# Mutating a minibinder against ribosome-recycling factor

The target was ribosome-recycling factor from Deinococcus radiodurans.

Target sequence: MADMKSIQADTREKMNKAIEAFENNLSVLRTGRANPGILKKIVVDYYGSQMPIDQVASITTPDPRTLVITPWDRGALNPIEKAIRDSDLGLNPNNKGDTIFISLPMLTEERRKDLVKNAKNYAEDARIAVRNLRKHALDEVKKVEGLGEDEIKRGEADVQKITDEYVARVESVFQKKEQEILG

Starting minibinder: SSSSDEEEDERIFNFLLRAFQRLARLFARFQRRRRRRRAERAAAGDTGGEAQAQEAEDERIVRIFERLFARLKRLLQKYLRRLEAYRAAQ

Structure prediction before any mutation:
């Protein structure tokens, strides 16, 4: 047995989860910003043992598009360079004798358009999910026992108001991401 | 003073760096000897229980080295962050 308040609370909870899924999808879009986590999965052959880069080197980001790798031990320099070149990441390490520099490419206009298109598709998926949750909530409102026609109409209007709030939130999240990509 | 603290932290960092490099040389020597022993056993056709026991001990020793590298890495990162903090405060 659902009452009007529990339907609204359940709807908000499910719509919040839809927003969270949308935000998670946006977070996997690669924007070309340097961070040490980019290299986290690369392993280096260090004297016959496979080790993560960050175990045998310092990884720093002096600016948003540059990774600098300074091995603790010079014997790691060439193995690190090789591991980066052999990775699936398409990075071009530049060995400066004691350090390795990696410049991340600037986003081309074409790449920016592709990222925006992907973000827009995720936003549309989120709007569809929100609209489906609205339909379920409206069906539940009509099933509430002991209410007159005016009370059901008010419940339906409240569900629509919640829906409009979450659609606006999808748009706000999308525009923030779009500006991050284009900025 | 922070200048005196910075000099002390730099000395500690350099000591840890040298310790890491010494450990790396020991590990390289150990791995070369391990490869040589494997090659000699393969040439002699030795696949017995003694060969298996030696490989298990060698793997245990590798794990000890890996733990030591991990500890030195944590300390190196700690002092590197402190040294970077001094620069940011300047």
């Amino acid at each position: 047995m659902a009452d009007m308040k529990s339907i609204q609370a359940d709807t908000r909870e499910k719509m919040n989860k839809a927003i969270e899924a949308f935000e998670n999808n946006l977070s996997v879009l690669r924007t070309g910003r340097a961070n040490p986590g980019i290299l986290k999965k690369i392993v280096v052959d260090y004297y016959g043992s496979q080790m993560p880069i960050d175990q045998v080197a310092s990884i720093t980001t002096p600016d948003p598009r540059t990774l600098v790798i300074t091995p603790w031990d010079r014997g790691a320099l060439n193995p690190i360079e090789k591991a980066i070149r052999d990775s699936d990441l398409g990075l071009n390490p530049n060995n400066k004798g004691d350090t390795i520099f990696i410049s991340l490419p600037m986003l081309t206009e074409e790449r920016r358009k592709d990222l925006v298109k992907n973000a827009k598709n995720y936003a549309e998926d989120a709007r569809i999910a929100v609209r489906n949750l609205r339909k379920h909530a409206l069906d539940e409102v009509k099933k509430v026992e002991g209410l007159g026609e005016d009370e059901i109409k008010r419940g339906e209007a409240d569900v629509q108001k919640i829906t409009d709030e979450y659609v606006a939130r999808v748009e706000s999240v999308f525009q923030k991401k779009e500006q991050e990509i284009l900025g | 003073s922070s200048s005196s603290d910075e000099e002390e932290d730099e000395r500690i960092f350099n000591f840890l760096l040298r310790a890491f490099q010494r450990l790396a040389r020991l590990f390289a020597r150990f791995q070369r000897r391990r490869r040589r022993r494997r090659a000699e056993r393969a040439a002699a056709g030795d696949t017995g229980g003694e060969a298996q026991a030696q490989e298990a001990e060698d793997e245990r020793i590798v794990r000890i080295f890996e733990r030591l590298f991990a500890r030195l890495k944590r300390l190196l990162q700690k002092y590197l962050r402190r040294l970077e903090a001094y620069r940011a405060a300047q």

Every structure and binding effect described here was computed, and none was measured.

1. We began with p.Ala88Glu in the binder, and predicted affinity stayed about level. Position 88 lay near the end of the second helix, where neither alanine nor glutamate kept hold of the target. The starting design remained the best design so far.

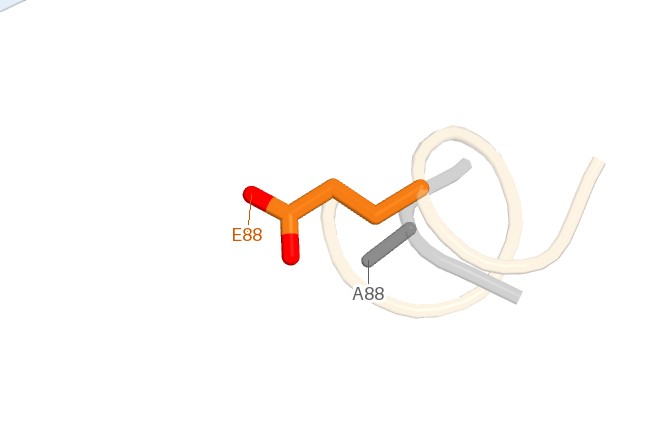
Close-up of p.Ala88Glu, with the old side chain gray and the new one orange; target residues, blue in these views, are too distant to appear here. Throughout, dashed lines are the polar contacts of just the one model drawn; the discussion ignores those that don't recur across predictions.

2. The pair p.Lys73Asp and p.Leu80Ile, both in the second helix, gave a predicted loss. Lys73 had rested against the target's Asp54 and Gln55, while Leu80 only grazed its Ser58 and Trp72. The variant could not be placed reliably on the target. An aspartate near Asp54 may have met charge repulsion, although the isoleucine could also have contributed.

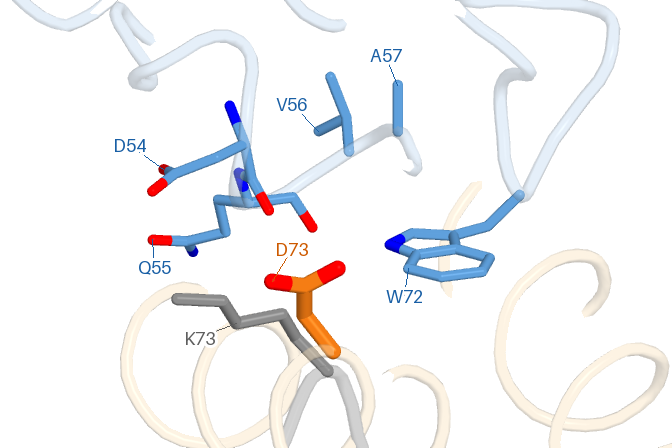
Close-up of p.Lys73Asp, overlaid on the earlier pose, with target Asp54, Gln55 and Trp72.

3. At the same positions, p.Lys73Ala and p.Leu80Gln came out far ahead in the prediction. Ala73 kept the contact with the target's Gln55, and Gln80 formed a hydrogen bond to its Ser58. The binder's Gln77 also gained a hydrogen bond to the backbone of target Asp54, while its Phe27 lost touch with Met51. A shorter side chain and a new amide plausibly let the helix settle against these polar groups, though we could not divide the credit. Both mutations were carried forward.

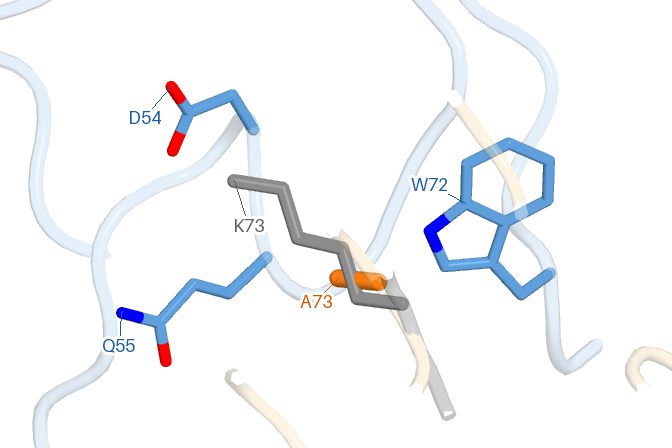
Close-up of p.Lys73Ala with target Asp54, Gln55 and Trp72.

4. With p.Phe69Tyr, computed binding went down sharply. The binder's Phe69, in the second helix, had nestled against the target's Tyr46 and Met51, and with tyrosine the binding arrangement became uncertain. The only addition was a hydroxyl, which suggested that this largely nonpolar spot lacked either room or a hydrogen-bond partner for it.

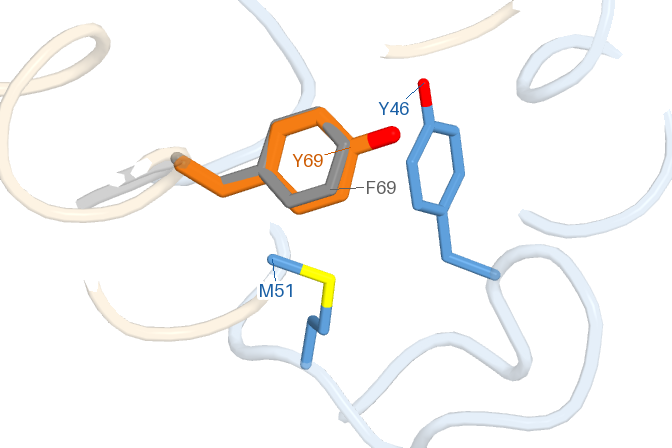
Close-up of p.Phe69Tyr with target Tyr46 and Met51.

5. Next came p.Gln31Arg with p.Ala73Val, and predicted affinity fell. Gln31, in the first helix, had leaned on the target's Tyr47 and hydrogen-bonded to its backbone. The variant sat differently: Arg31 bonded to the backbone of target Asp54, and Val73 met Trp72 and Asp73 instead of Gln55. Either larger side chain might have upset the earlier fit, and the new contacts apparently did not compensate.

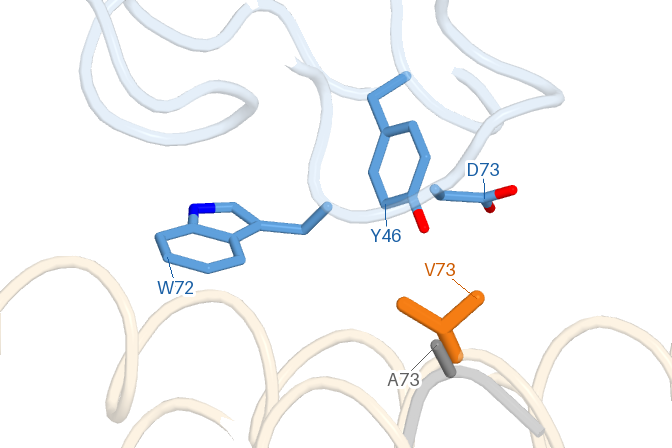
Close-up of p.Ala73Val, with the old binder overlaid on the new pose, and target Tyr46, Trp72 and Asp73.

6. Combining p.Arg35Val with p.Phe69Tyr produced a large predicted loss. Arg35, in the first helix, had merely brushed the target's Tyr47, whereas Phe69 had lain against its Tyr46 and Met51. No dependable arrangement emerged. The tyrosine had done as much by itself in round 4, so we learned little about the valine.

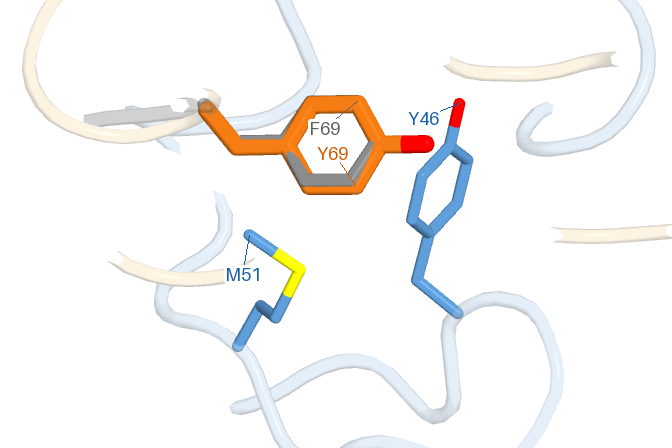
Close-up of p.Phe69Tyr with target Tyr46 and Met51.

7. The single mutation p.Glu66Ile brought a predicted gain. In the second helix, Glu66 had hydrogen-bonded to the target's Ser49, and isoleucine instead lay against its Met51. The binder's Gln31 took over the bond to Ser49, and its Phe27 gained contact with Tyr46. The likely benefit was nonpolar company for the methionine, with the serine still satisfied. This became the best design so far.

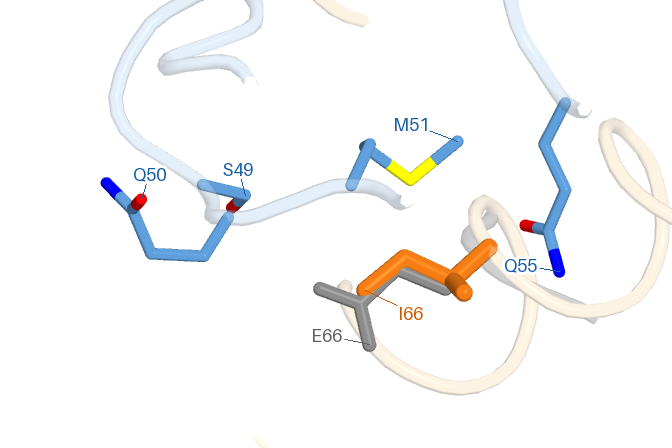
Close-up of p.Glu66Ile with target Ser49, Gln50, Met51 and Gln55.

8. A variant carrying p.Gln21Ile and p.Ala73His came out far behind in the prediction. Gln21, in the first helix, had hydrogen-bonded to the backbone of the target's Trp72, which an isoleucine side chain cannot do. Histidine put a ring where a methyl group had touched the target's Gln55. The variant's placement was uncertain, and the missing bond, crowding or both could have been responsible.

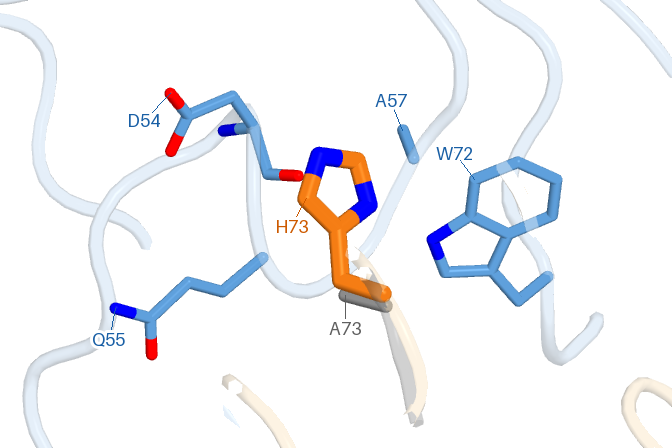
Close-up of p.Ala73His, overlaid on the earlier pose, with target Asp54, Gln55 and Trp72.

9. Predicted affinity dropped steeply with p.Ile66Val and p.Phe69Arg. Both original residues had touched the target's Met51, and Phe69 its Tyr46 as well, but the variant could not be positioned with any certainty. Valine shortened one nonpolar side chain and arginine brought charge to the other site. I would suspect the arginine, given round 4, although this round did not separate them.

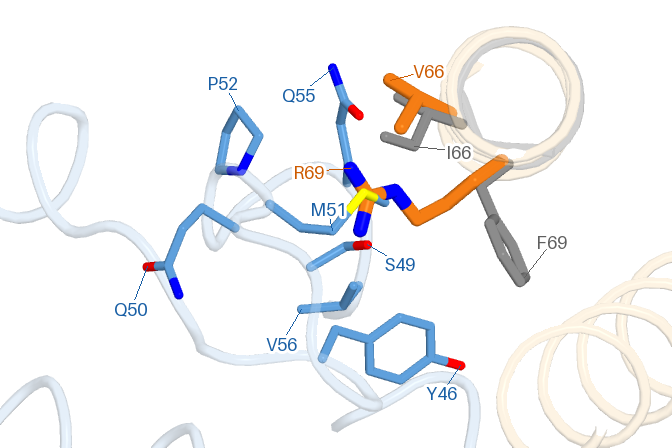
Close-up of p.Phe69Arg and p.Ile66Val, overlaid on the earlier pose, with target residues including Tyr46, Ser49 and Met51.

10. For p.Leu17Ala, computed binding went down. Leu17, in the first helix, had pressed against the target's Trp72, and alanine made no lasting contact. Its methyl group was presumably too short to cover the broad indole ring.

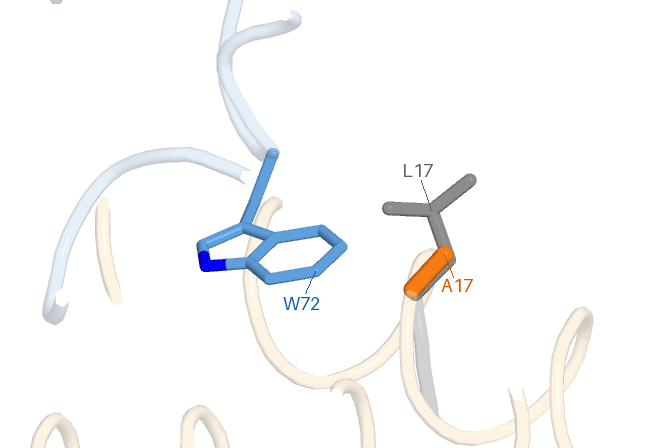
Close-up of p.Leu17Ala with target Trp72.

11. The mutation p.Phe27Leu led to a large predicted loss. From the first helix, Phe27 had spanned the target's Tyr46, Tyr47 and Ser49, while leucine reached only Tyr47. Being hydrophobic was apparently not enough, and the flat ring seemed necessary to cover this loop and the strand residues beside it.

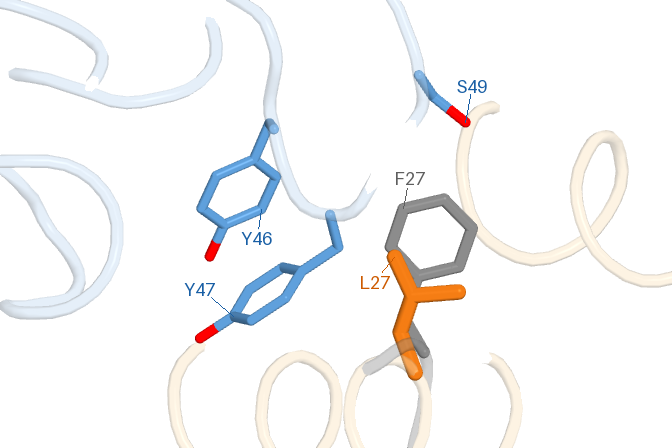
Close-up of p.Phe27Leu with target Tyr46, Tyr47 and Ser49.

12. Together, p.Phe27Tyr and p.Phe69Trp finished far behind in the prediction. The two phenylalanines had shared the target's Tyr46, with Phe27 also meeting Tyr47 and Ser49, and Phe69 meeting Met51. The variant found no reliable seat. Both replacements were aromatic but larger and carried a polar group, so one or both may have spoiled a close fit.

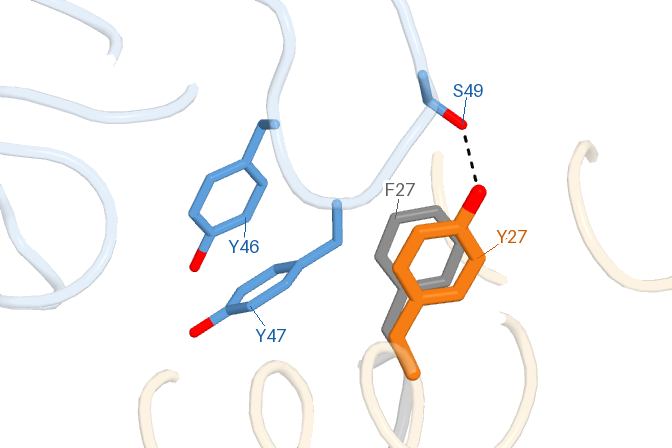
Close-up of p.Phe27Tyr with target Tyr46, Tyr47 and Ser49.

13. With p.Phe13Tyr and p.Ala70Arg, predicted affinity fell a long way. In the first helix, Tyr13 hydrogen-bonded to the target's Trp72, against which Phe13 had rested. In the second, Arg70 made fuller contact with the target's Gln55 than alanine had, and the binder's Ala73 now reached Trp72. These contacts did not explain the loss, a reminder that additional interactions need not improve a design.

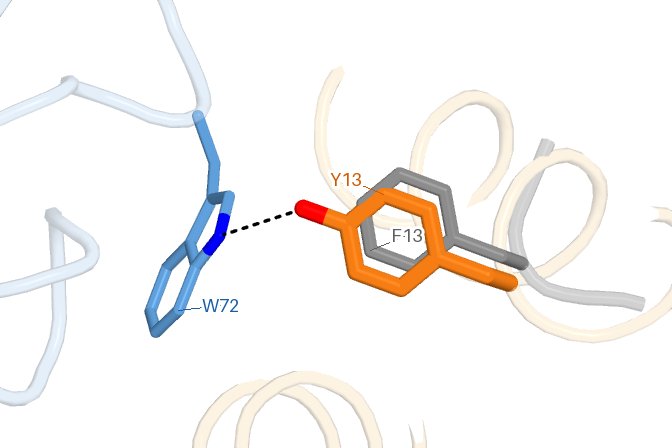
Close-up of p.Phe13Tyr with target Trp72.

14. The result of p.Ala24Met was a large drop in computed binding. Ala24, in the first helix, had touched the target's Asp73, and methionine extended to its Tyr46 and Met51 too. Meanwhile the binder's Phe20 lost contact with Asp73, Phe27 with Tyr46, and Ile66 with Met51. The long side chain appeared to gain its contacts by displacing those of its neighbors.

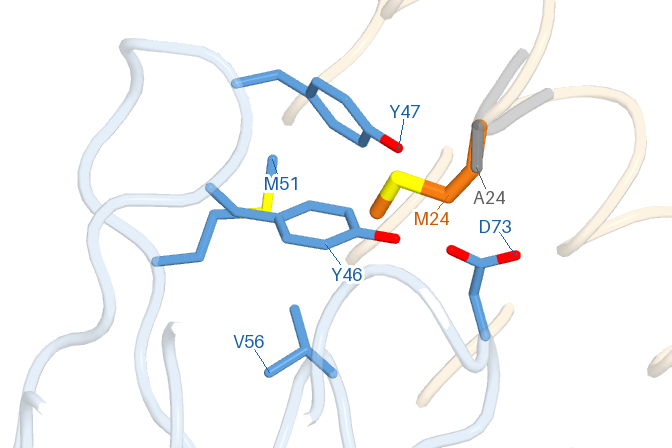
Close-up of p.Ala24Met with target residues including Tyr46, Met51 and Asp73.

15. With p.Phe20Tyr, predicted affinity rose. This first-helix ring stayed against the target's Trp72 and Asp73, and the new hydroxyl hydrogen-bonded to the backbone of its Gln55. The same substitution had been costly at position 69, but here the hydroxyl found a partner while the ring kept its contacts, which probably accounted for the gain. We carried it forward.

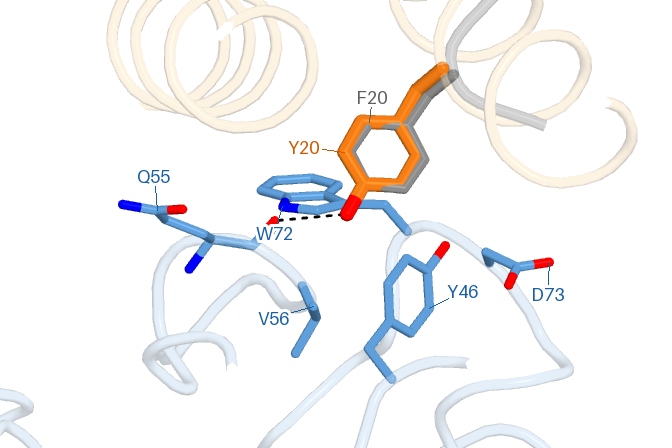
Close-up of p.Phe20Tyr with target residues including Gln55, Trp72 and Asp73.

16. Introducing p.Gln77Tyr and p.Gln80Leu sent computed binding far down. These second-helix glutamines had hydrogen-bonded to the target's Asp54 backbone and Ser58, respectively, and the variant's placement was unresolved. Leucine had no polar group to offer Ser58, and tyrosine differed from glutamine in bulk and reach. Losing one or both bonds was a plausible cause.

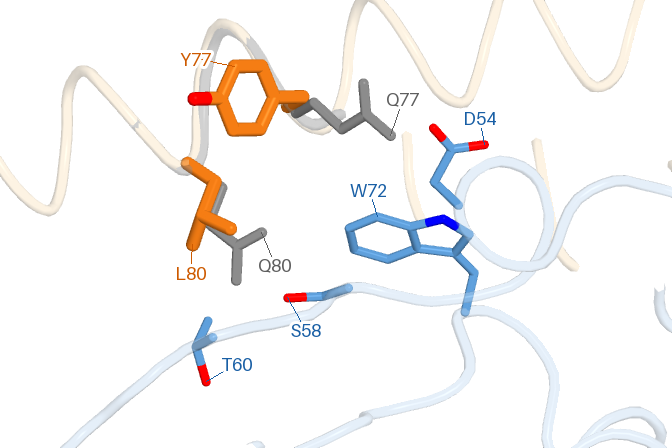
Close-up of p.Gln77Tyr and p.Gln80Leu, overlaid on the earlier pose, with target Asp54, Ser58, Thr60 and Trp72.

17. The mutation p.Ala53Asp left predicted affinity essentially unchanged. Neither residue at this second-helix position engaged the target consistently, so the added charge presumably had little to act on. The best design so far stayed as it was.

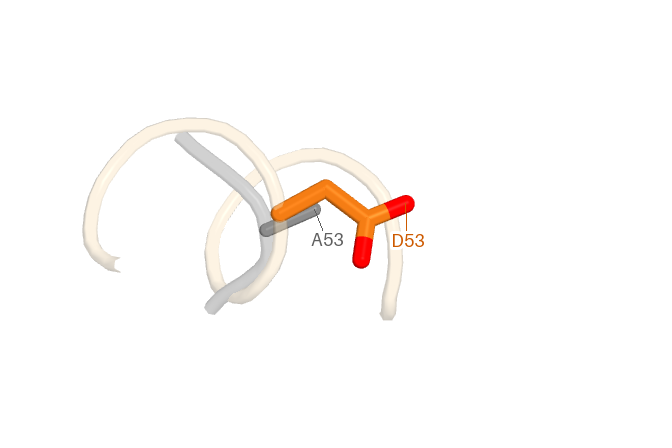
Close-up of p.Ala53Asp, with no target residue near enough to be drawn.

18. With p.Ala85Arg, computed binding held roughly steady. Late in the second helix, neither alanine nor the much longer arginine formed a persistent contact with the target. The mutation was not kept.

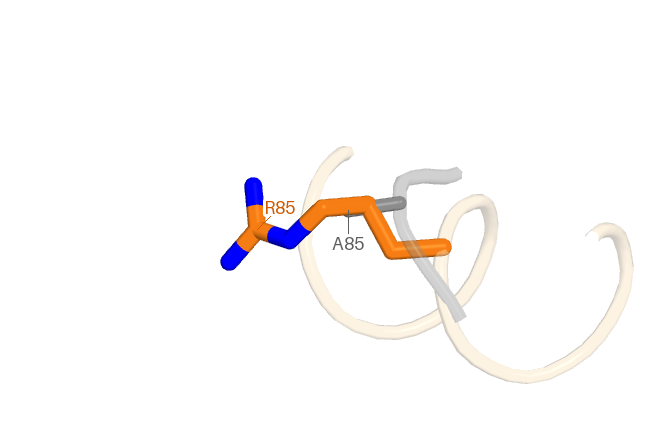
Close-up of p.Ala85Arg, with no target residue close enough to appear.

The best design overall came from round 15 and carried p.Phe20Tyr, p.Glu66Ile, p.Lys73Ala and p.Leu80Gln. It came out far ahead of the start in the prediction, with a confidently modelled interface.

Final minibinder: SSSSDEEEDERIFNFLLRAYQRLARLFARFQRRRRRRRAERAAAGDTGGEAQAQEAEDERIVRIFIRLFARLARLLQKYQRRLEAYRAAQ

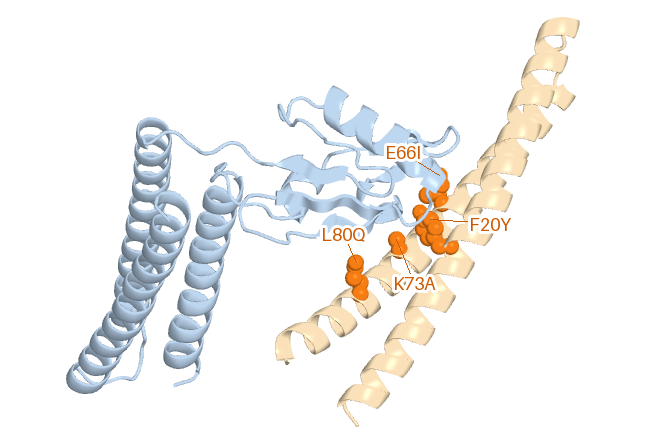
The final complex, with the target pale blue, the binder pale orange and the side chains that differ from the start as orange spheres.

So what did this target want? Around its Trp72, the predictions favored broad hydrophobic cover from the binder's Phe13, Leu17, Tyr20 and Leu76, with Gln21 bonding to the backbone. At its Tyr46, Tyr47 and Met51, they favored phenylalanine at binder positions 27 and 69. They also preferred isoleucine to glutamate at 66, although its contact with Met51 was not among those listed for the final model.

Polar side chains were favored where they had a partner: binder Tyr20 with the target's Gln55 backbone, Gln31 with the Tyr47 backbone and Ser49, Gln77 with the Asp54 backbone, and Gln80 with Ser58. Alanine suited position 24, and the best design also had it at 70 and 73, beside target Gln55, though those two sites were only changed in paired mutations.

The predictions argued against trimming Leu17 or Phe27, adding a hydroxyl to Phe69 or crowding position 24. Less directly, they discouraged replacing the hydrogen-bonding glutamines. Charges added away from the interface, at 53, 85 and 88, made little computed difference.